# Fitting a nanobody to a loop-rich site on phosphoserine phosphatase 1

A protein surface built largely from loops poses a mixed chemical problem. Nonpolar side chains lie beside charges and exposed backbone, and a binder must cover the former without stranding the latter away from water or a hydrogen-bonding partner. The target here was phosphoserine phosphatase 1 from Planctomycetota, possibly a single domain of it, and the binder was a nanobody. All structures and binding outcomes described here were computed rather than measured.

Target sequence: MLTILLVRSGLTEYDCQGRIQGTLDVPLSGEGRQQATATAEELAARGATIDALYAGPCLGAQQTAEVLANKLKLKPKTLKTLHNLDQGLWQGMLFDDVKSKQPKVFRQWQERPDTVCPPEGETVREATDRLKAAIAKLTKKHKSGTIALVLSQPLASVLRCMLQAGGQPPTLCQSACVGKPLWEPIELASAI

Starting nanobody: EVQLVESGGGLVQPGGSLRLSCAASGFTLSDYYLSWVRQAPGKGLEWIGRIYEDGSTKYNPSLKSLVTISRDNSKNTLYLQMNSLRAEDTATYYCARPPRDKADGAYWGQGTTVTVSS

Here is the predicted structure of the unmutated complex.
């Protein structure tokens, strides 16, 4: 049995500003670094045994992984296929500006993210397909034990829904992670 | 102070042609790839195409025969040529500079409206 320890990136400066981050390299905020430190300390206090640490390429995820790696004495590896959901021409815009200036498209994206995306972005279906490929490669490499994946939001929510919904098309679960610990264990059935 | 300002919209008859302009300021246009996007009344956003830093283009397959994207680097201006216009091409047309790395996000113009009507 392989366990995926899903770790959200700490909050970034764009999260504090209410801006759409997508694939942009935005550093952790002070609060985000504190969240990453608390997560590392909690995992260390629990005596967690993590066989490998992987992170998405965005700066917030990288900085979160660095904090974990230092505390837990791990060597982080970057996987380009774990890049955040590409939100295209909305990236860098204020969330409220997109909502007010493009309200119908914004609502359609929230309700049908599997097939609707911002221009030049990717749908949740496309992100799910590349996550499926990434997980398949990881399960070939890791037959058992625990591996940690550090992901930005909303990609972390996409992966959680993909793994916990039994392979059903994911829904965007953005609000589900607010105010909760940054990490969550997800057990996978025997290697497929 | 990145700005994109579209112009050249207006009323045009079916079968007509129109050339839209997007004047860029605050950045060098040839350092970025740039996109045209439209939104018909009551519809979602539809990607039209893009022009890359080297001048090559890529189009939405459904619009490829109707549109041509070009630019004039000396005027820092992007163009959208539209031909054989139909009522369904009625929309607000936007130019956009896609996001780059770091905190350099996307920028959109205010849009210019094209109405195709007899």
């Amino acid at each position: 049995m392989l366990t995926i320890l899903l770790v959200r990136s700490g909050l970034t400066e764009y999260d504090c500003q209410g801006r759409i981050q997508g694939t942009l390299d935005v550093p952790l905020s002070g609060e985000g670094r504190q969240q990453a430190t608390a997560t590392a300390e909690e995992l260390a206090a629990r005596g967690a045994t993590i066989d490998a640490l992987y992170a998405g390429p965005c700066l917030g995820a990288q900085q979160t992984a660095e904090v974990l790696a230092n505390k837990l004495k791990l060597k982080p590896k970057t996987l380009k296929t774990l890049h955040n959901l590409d939100q295209g021409l909305w990236q860098g815009m204020l969330f409220d500006d997109v909502k007010s200036k493009q309200p119908k498209v914004f609502r359609q994206w929230q309700e049908r993210p599997d097939t609707v995306c911002p221009p030049e972005g990717e749908t949740v279906r496309e992100a799910t397909d590349r996550l499926k490929a990434a997980i398949a490669k990881l399960t070939k490499k890791h037959k058992s034990g625990t591996i940690a994946l550090v992901l930005s939001q909303p990609l972390a929510s996409v992966l959680r829904c993909m793994l916990q919904a039994g392979g059903q098309p994911p829904t965007l679960c953005q609000s589900a992670c607010v105010g909760k610990p940054l990490w969550e264990p997800i057990e996978l059935a025997s290697a497929i | 102070e990145v700005q994109l300002v579209e112009s050249g919209g207006g009323l045009v008859q079916p079968g007509g042609s129109l050339r839209l302009s997007c004047a860029a300021s605050g950045f060098t246009l040839s350092d970025y790839y740039l996109s045209w996007v439209r939104q018909a009344p009551g519809k979602g956003l539809e990607w039209i195409g893009r022009i890359y830093e080297d001048g090559s283009t890529k189009y939405n397959p459904s619009l490829k025969s109707l549109v041509t994207i070009s630019r004039d680097n000396s005027k820092n201006t992007l163009y959208l040529q539209m031909n054989s216009l139909r009522a369904e091409d009625t929309a607000t047309y936007y130019c956009a500079r896609p996001p780059r790395d770091k905190a350099d996000g996307a920028y959109w113009g205010q849009g210019t409206t094209v109405t195709v009507s007899s």

Residues were numbered sequentially along each chain, not by an antibody convention. Each variant was made from the best design so far, the incumbent, and compared with it.

## CDR3 and a position in CDR2

The first variant, R50E+P99Y, altered the nanobody's second and third binding loops, CDR2 and CDR3. The start could not be placed reliably on the target, so the partners of its Arg50 and Pro99 were unknown. As far as predicted binding went, the pair was detrimental. The variant had no dependable pose either, and the effect of reversing a charge could not be separated from that of replacing proline with a large aromatic residue.

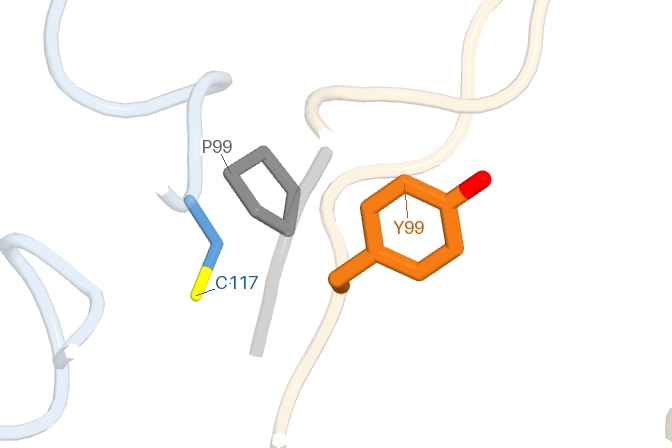
P99Y near target Cys117, with the old binder laid onto the new pose, the old side chain in gray, the new one in orange and the target in blue. Dashes in these pictures mark polar contacts in a single prediction; the text follows the consensus of the predictions, so the two can differ.

P99S changed the same unplaced proline alone. For this variant, binding to the target probably deteriorated, according to the prediction. No contacts could be assigned, but proline restricts its own backbone, and serine may have left CDR3 too flexible.

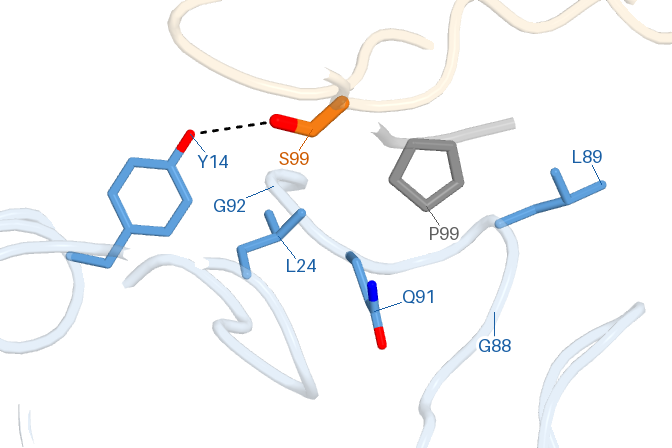
P99S among target Tyr14, Leu24, Gly88, Leu89, Gln91 and Gly92.

A106I enlarged the binder's Ala106 in CDR3, whose contacts were likewise unknown. The predicted call was reduced binding. The pose remained uncertain, so crowding by the branched side chain was only a possible explanation.

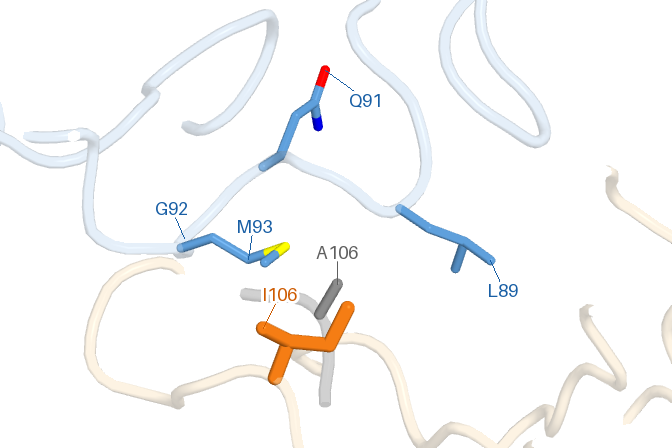
A106I beside target Leu89, Gln91, Gly92 and Met93.

P99H+G105N replaced a proline and a glycine in CDR3, neither yet with a defined partner. In terms of modelled binding, the combination was harmful, and the start remained the incumbent. Again there was no trustworthy pose. Both original residues have unusual backbone preferences, so either swap could have disturbed the loop.

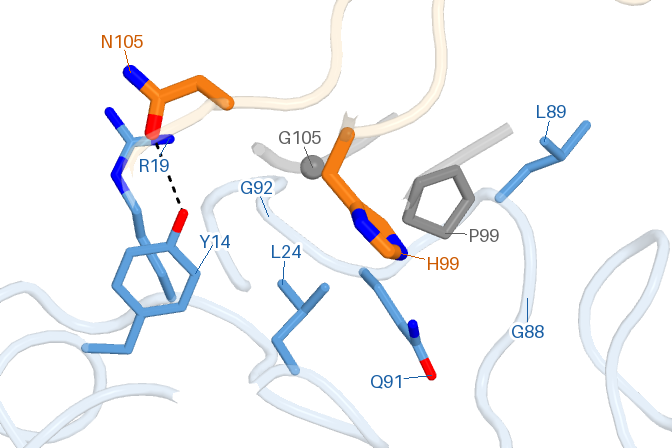
P99H+G105N with target residues including Tyr14, Arg19, Leu24, Leu89 and Gln91.

## CDR1 and the end of CDR3

L29F+L34M exchanged two leucines in the binder's CDR1, whose relation to the target was still unresolved. For this variant, binding was predicted to improve, and it became the incumbent. The complex could now be modelled with some confidence, yet neither Phe29 nor Met34 made a lasting contact with the target. These positions usually face into a nanobody's core, so better internal packing may have steadied the binding loops. Neither swap could be credited individually.

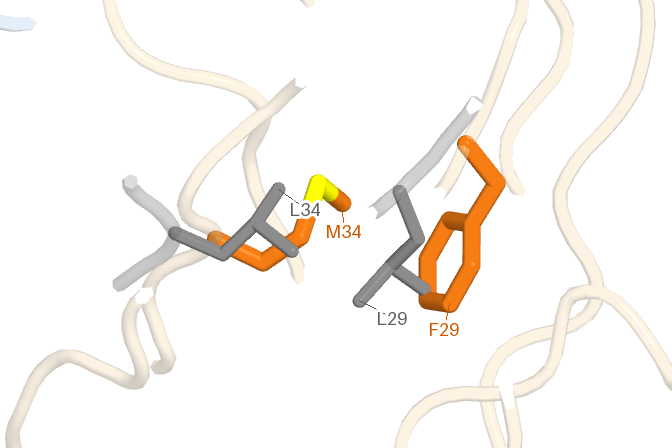
L29F+L34M, with no target residue close enough to be drawn.

G105W put the largest side chain in place of the binder's Gly105, which only grazed target Leu24, Gln91 and Gly92. The prediction was sharply reduced binding. The binder lost its well-defined placement. Glycine's faint contacts apparently did not signal spare room, since the loop may have needed either its small size or its backbone freedom.

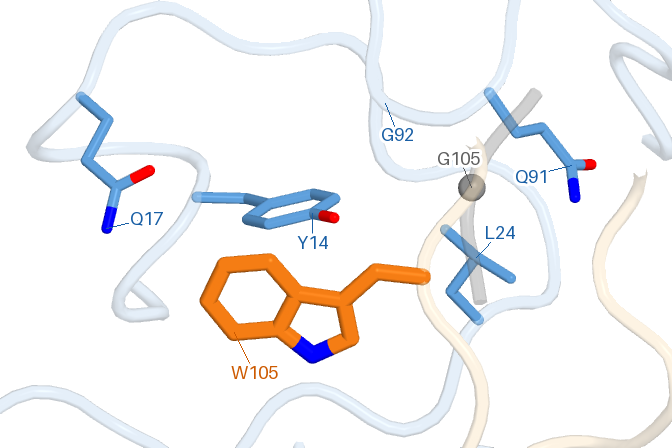
G105W near target Tyr14, Gln17, Leu24, Gln91 and Gly92.

Y33D replaced the binder's Tyr33, a CDR1 residue with no consistent target partner. As far as predicted binding went, the swap was beneficial, and it joined L29F+L34M in the incumbent. Asp33 had no consistent partner either, so the contacts did not explain the gain. An indirect effect of removing the ring or adding a negative charge was possible.

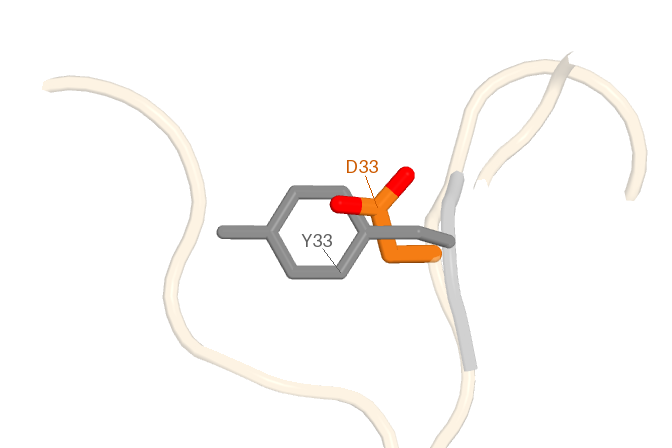
Y33D, with no target residue near enough to appear.

A106L enlarged the binder's Ala106, which rested against target Leu89 and shared a backbone-to-backbone hydrogen bond with target Gln91. For this variant, computed binding deteriorated severely. No reliable pose remained. A hydrogen bond between backbones holds two chains close together, and leucine was probably too bulky for that spacing, as isoleucine may have been earlier.

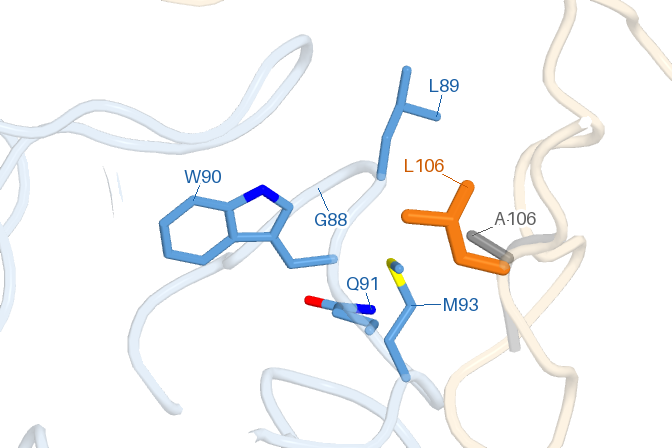
A106L laid onto the earlier design's pose, with target Gly88, Leu89, Trp90, Gln91 and Met93.

## Around the target's Leu89 loop

D31S+P98A changed the binder's Asp31, which had no persistent target contact, and Pro98, which leaned on target Leu89. The predicted call was essentially no change in binding, and the incumbent stayed. Ser31 remained uninvolved, while Ala98 only brushed Leu89. Elsewhere, binder Ser35 gained contact with Leu89 and binder Pro99 lost contact with target Gly88, small shifts that may have offset one another.

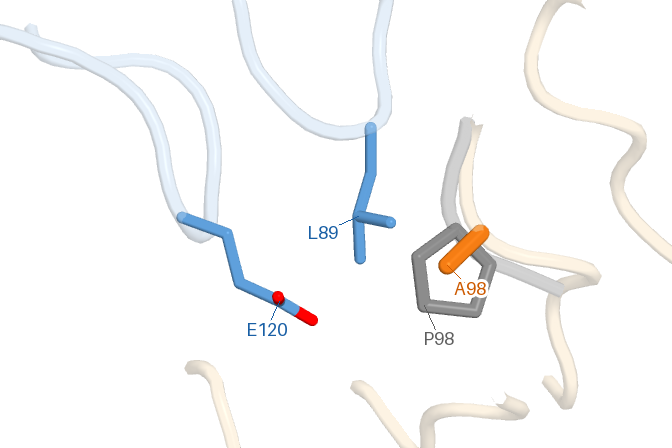
P98A beside target Leu89 and Glu120.

G105M placed a flexible, unbranched side chain where the binder's glycine skimmed target Leu24, Gln91 and Gly92. For modelled binding, the swap was strongly detrimental. Met105 did lie against Gly92, but that contact evidently failed to cover its cost. Since both pliable methionine and rigid tryptophan fared badly, the likely problem was the loss of glycine itself. The earlier variant containing G105N fitted this reading without isolating it.

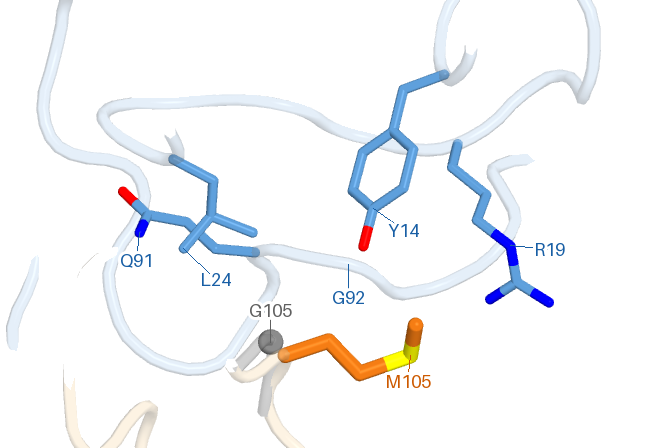
G105M among target Tyr14, Arg19, Leu24, Gln91 and Gly92.

P99Q removed the binder's proline ring from its seat against target Gly88 and Leu89. For this variant, binding was expected to weaken. Gln99 formed a hydrogen bond to target Gln91 but gave up the original packing. An exposed hydrogen bond often earns little because it replaces bonds to water, and this one probably could not repay the loss of proline's fit and stiffness, which every earlier swap here had also sacrificed.

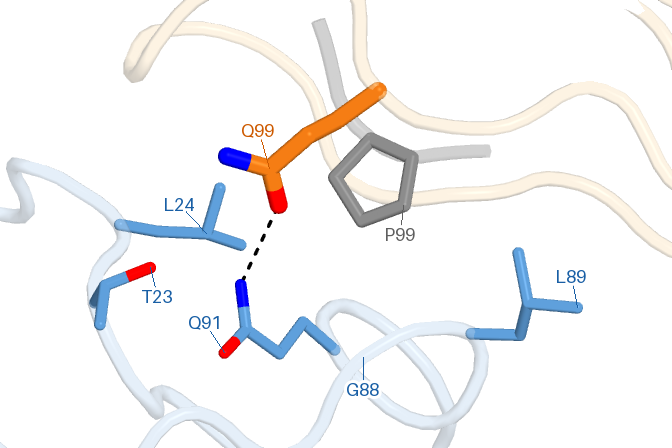
P99Q with target Thr23, Leu24, Gly88, Leu89 and Gln91.

P99N+A106R changed two binder residues that met target Leu89: Pro99, which also touched Gly88, and Ala106, which also bonded to the Gln91 backbone. The prediction was a large reduction in binding. The variant could not be positioned with confidence. A loosened loop and a long, charged side chain in a tight space were both plausible causes, though their shares could not be separated.

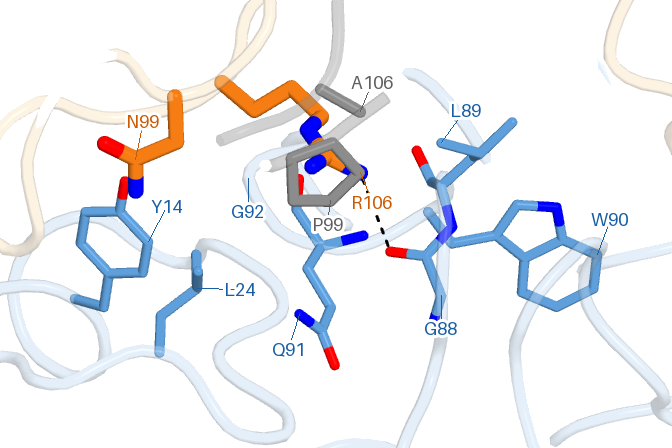
P99N+A106R with target residues including Gly88, Leu89, Trp90 and Gln91.

## Near the target's acidic side chains

S35T added a methyl group to the binder's Ser35, which was hydrogen-bonded to target Glu120. As far as predicted binding went, the swap was detrimental. Thr35 kept that bond and also touched target Leu89, while binder Pro99 gained contact with target Gln91. However, binder Lys102 lost its packing and backbone hydrogen bond with target Asp25. The extra bulk may have nudged the binder enough to disturb another part of the interface.

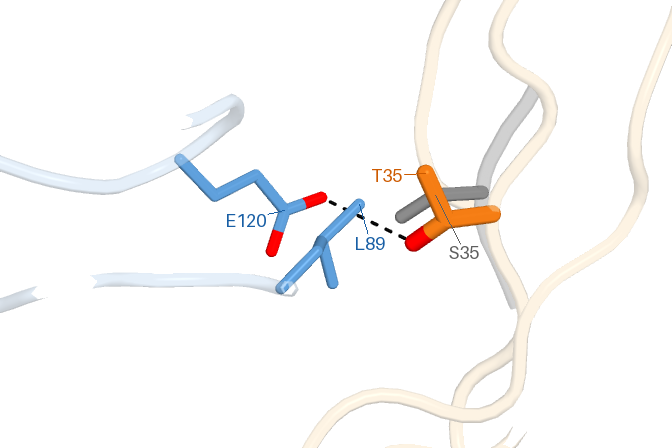
S35T next to target Leu89 and Glu120.

K102I replaced that CDR3 lysine, which in the incumbent engaged target Asp25 through a salt bridge, close packing and a hydrogen bond between backbones. For this variant, binding was predicted to improve, and it became the incumbent. Ile102 nestled against target Tyr14 and Val26 and made a backbone hydrogen bond to Tyr14. Binder Pro99 also gained contacts with target Leu24 and Gln91, as did binder Ala106 with target Met93. Burying nonpolar surface and reseating the loop probably outweighed the lost interactions with Asp25, since water weakens an exposed salt bridge.

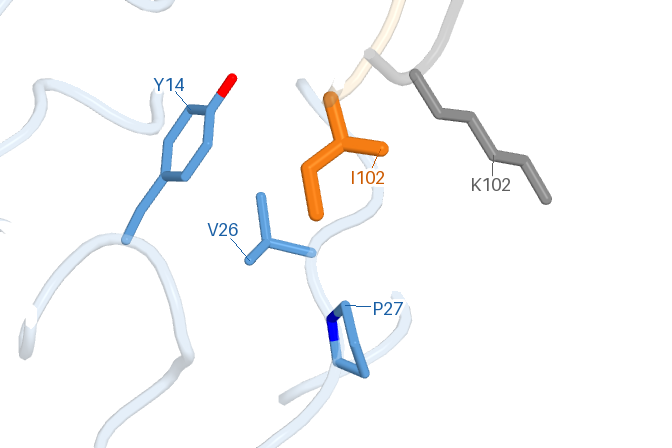
K102I near target Tyr14, Val26 and Pro27, with the old binder laid onto the new pose.

P98A, this time alone, removed the binder's Pro98 ring from beside target Leu89. The predicted call was no appreciable effect on binding, so the incumbent kept its proline. Ala98 again made only glancing contact with Leu89, suggesting that this proline contributed less than its neighbour at position 99.

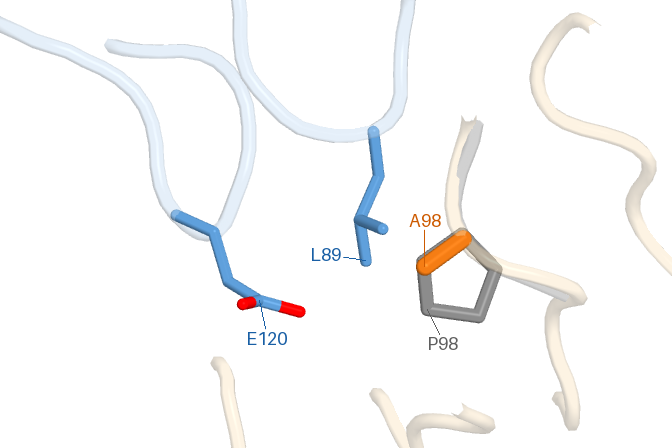
P98A as a single swap, with target Leu89 and Glu120.

R50Y replaced the binder's Arg50, which formed a salt bridge with target Glu120. In terms of computed binding, the swap was severely detrimental. No convincing pose survived. Tyrosine can donate a hydrogen bond but lacks a positive charge, so the ion pair probably mattered. The earlier variant containing R50E was consistent with this, although it carried a second swap.

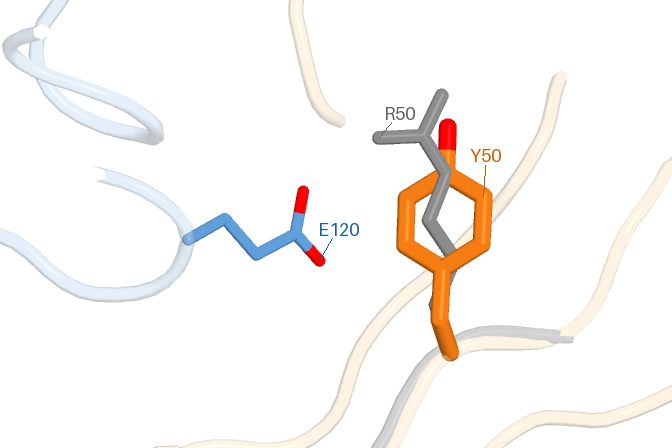
R50Y laid onto the earlier design's pose, beside target Glu120.

## The whole interface

The best design overall carried L29F+Y33D+L34M+K102I. Its predicted binding was far better than that of the start, and its interface was modelled with moderate confidence.

Final nanobody: EVQLVESGGGLVQPGGSLRLSCAASGFTFSDYDMSWVRQAPGKGLEWIGRIYEDGSTKYNPSLKSLVTISRDNSKNTLYLQMNSLRAEDTATYYCARPPRDIADGAYWGQGTTVTVSS

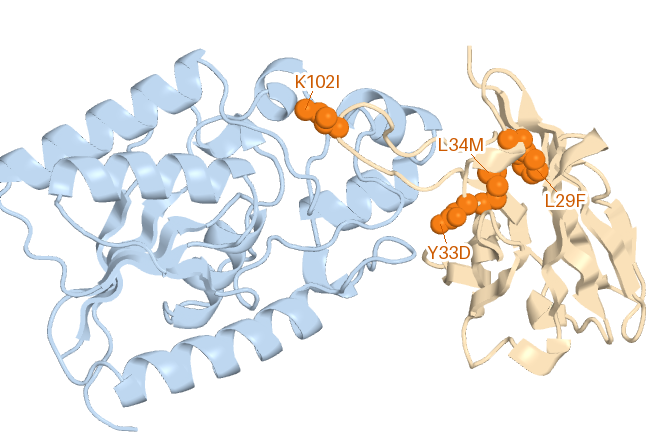
The whole final complex, with the target in pale blue, the binder in pale orange and the side chains that differ from the start as orange spheres.

The predictions favored a binder that covered the target's nonpolar surface with both framework and CDR3. In the framework, Val37, Leu45, Trp47 and Trp108 gathered around target Pro119. Leu45 also reached target Trp90 and Val105, while Trp108 lay against target Leu89, Trp90, Met93 and Gln102 and hydrogen-bonded to the Leu89 backbone. These framework positions were never varied, so the case for their nonpolar and aromatic side chains rested on the modelled structure alone.

Target Glu120 was best served by a positive charge at binder position 50 and a small hydroxyl at 35, supported by a hydrogen bond from binder Trp47. In CDR3, the predictions favored proline at 99, glycine at 105, compact alanine at 106 and nonpolar isoleucine over lysine at 102, while position 98 accepted proline or alanine. In CDR1, they favored Asp33 and the pairing of Phe29 with Met34, apparently for indirect reasons. The changes to avoid were added bulk at binder positions 35, 105 and 106, replacement of Pro99, and loss of the positive charge facing target Glu120.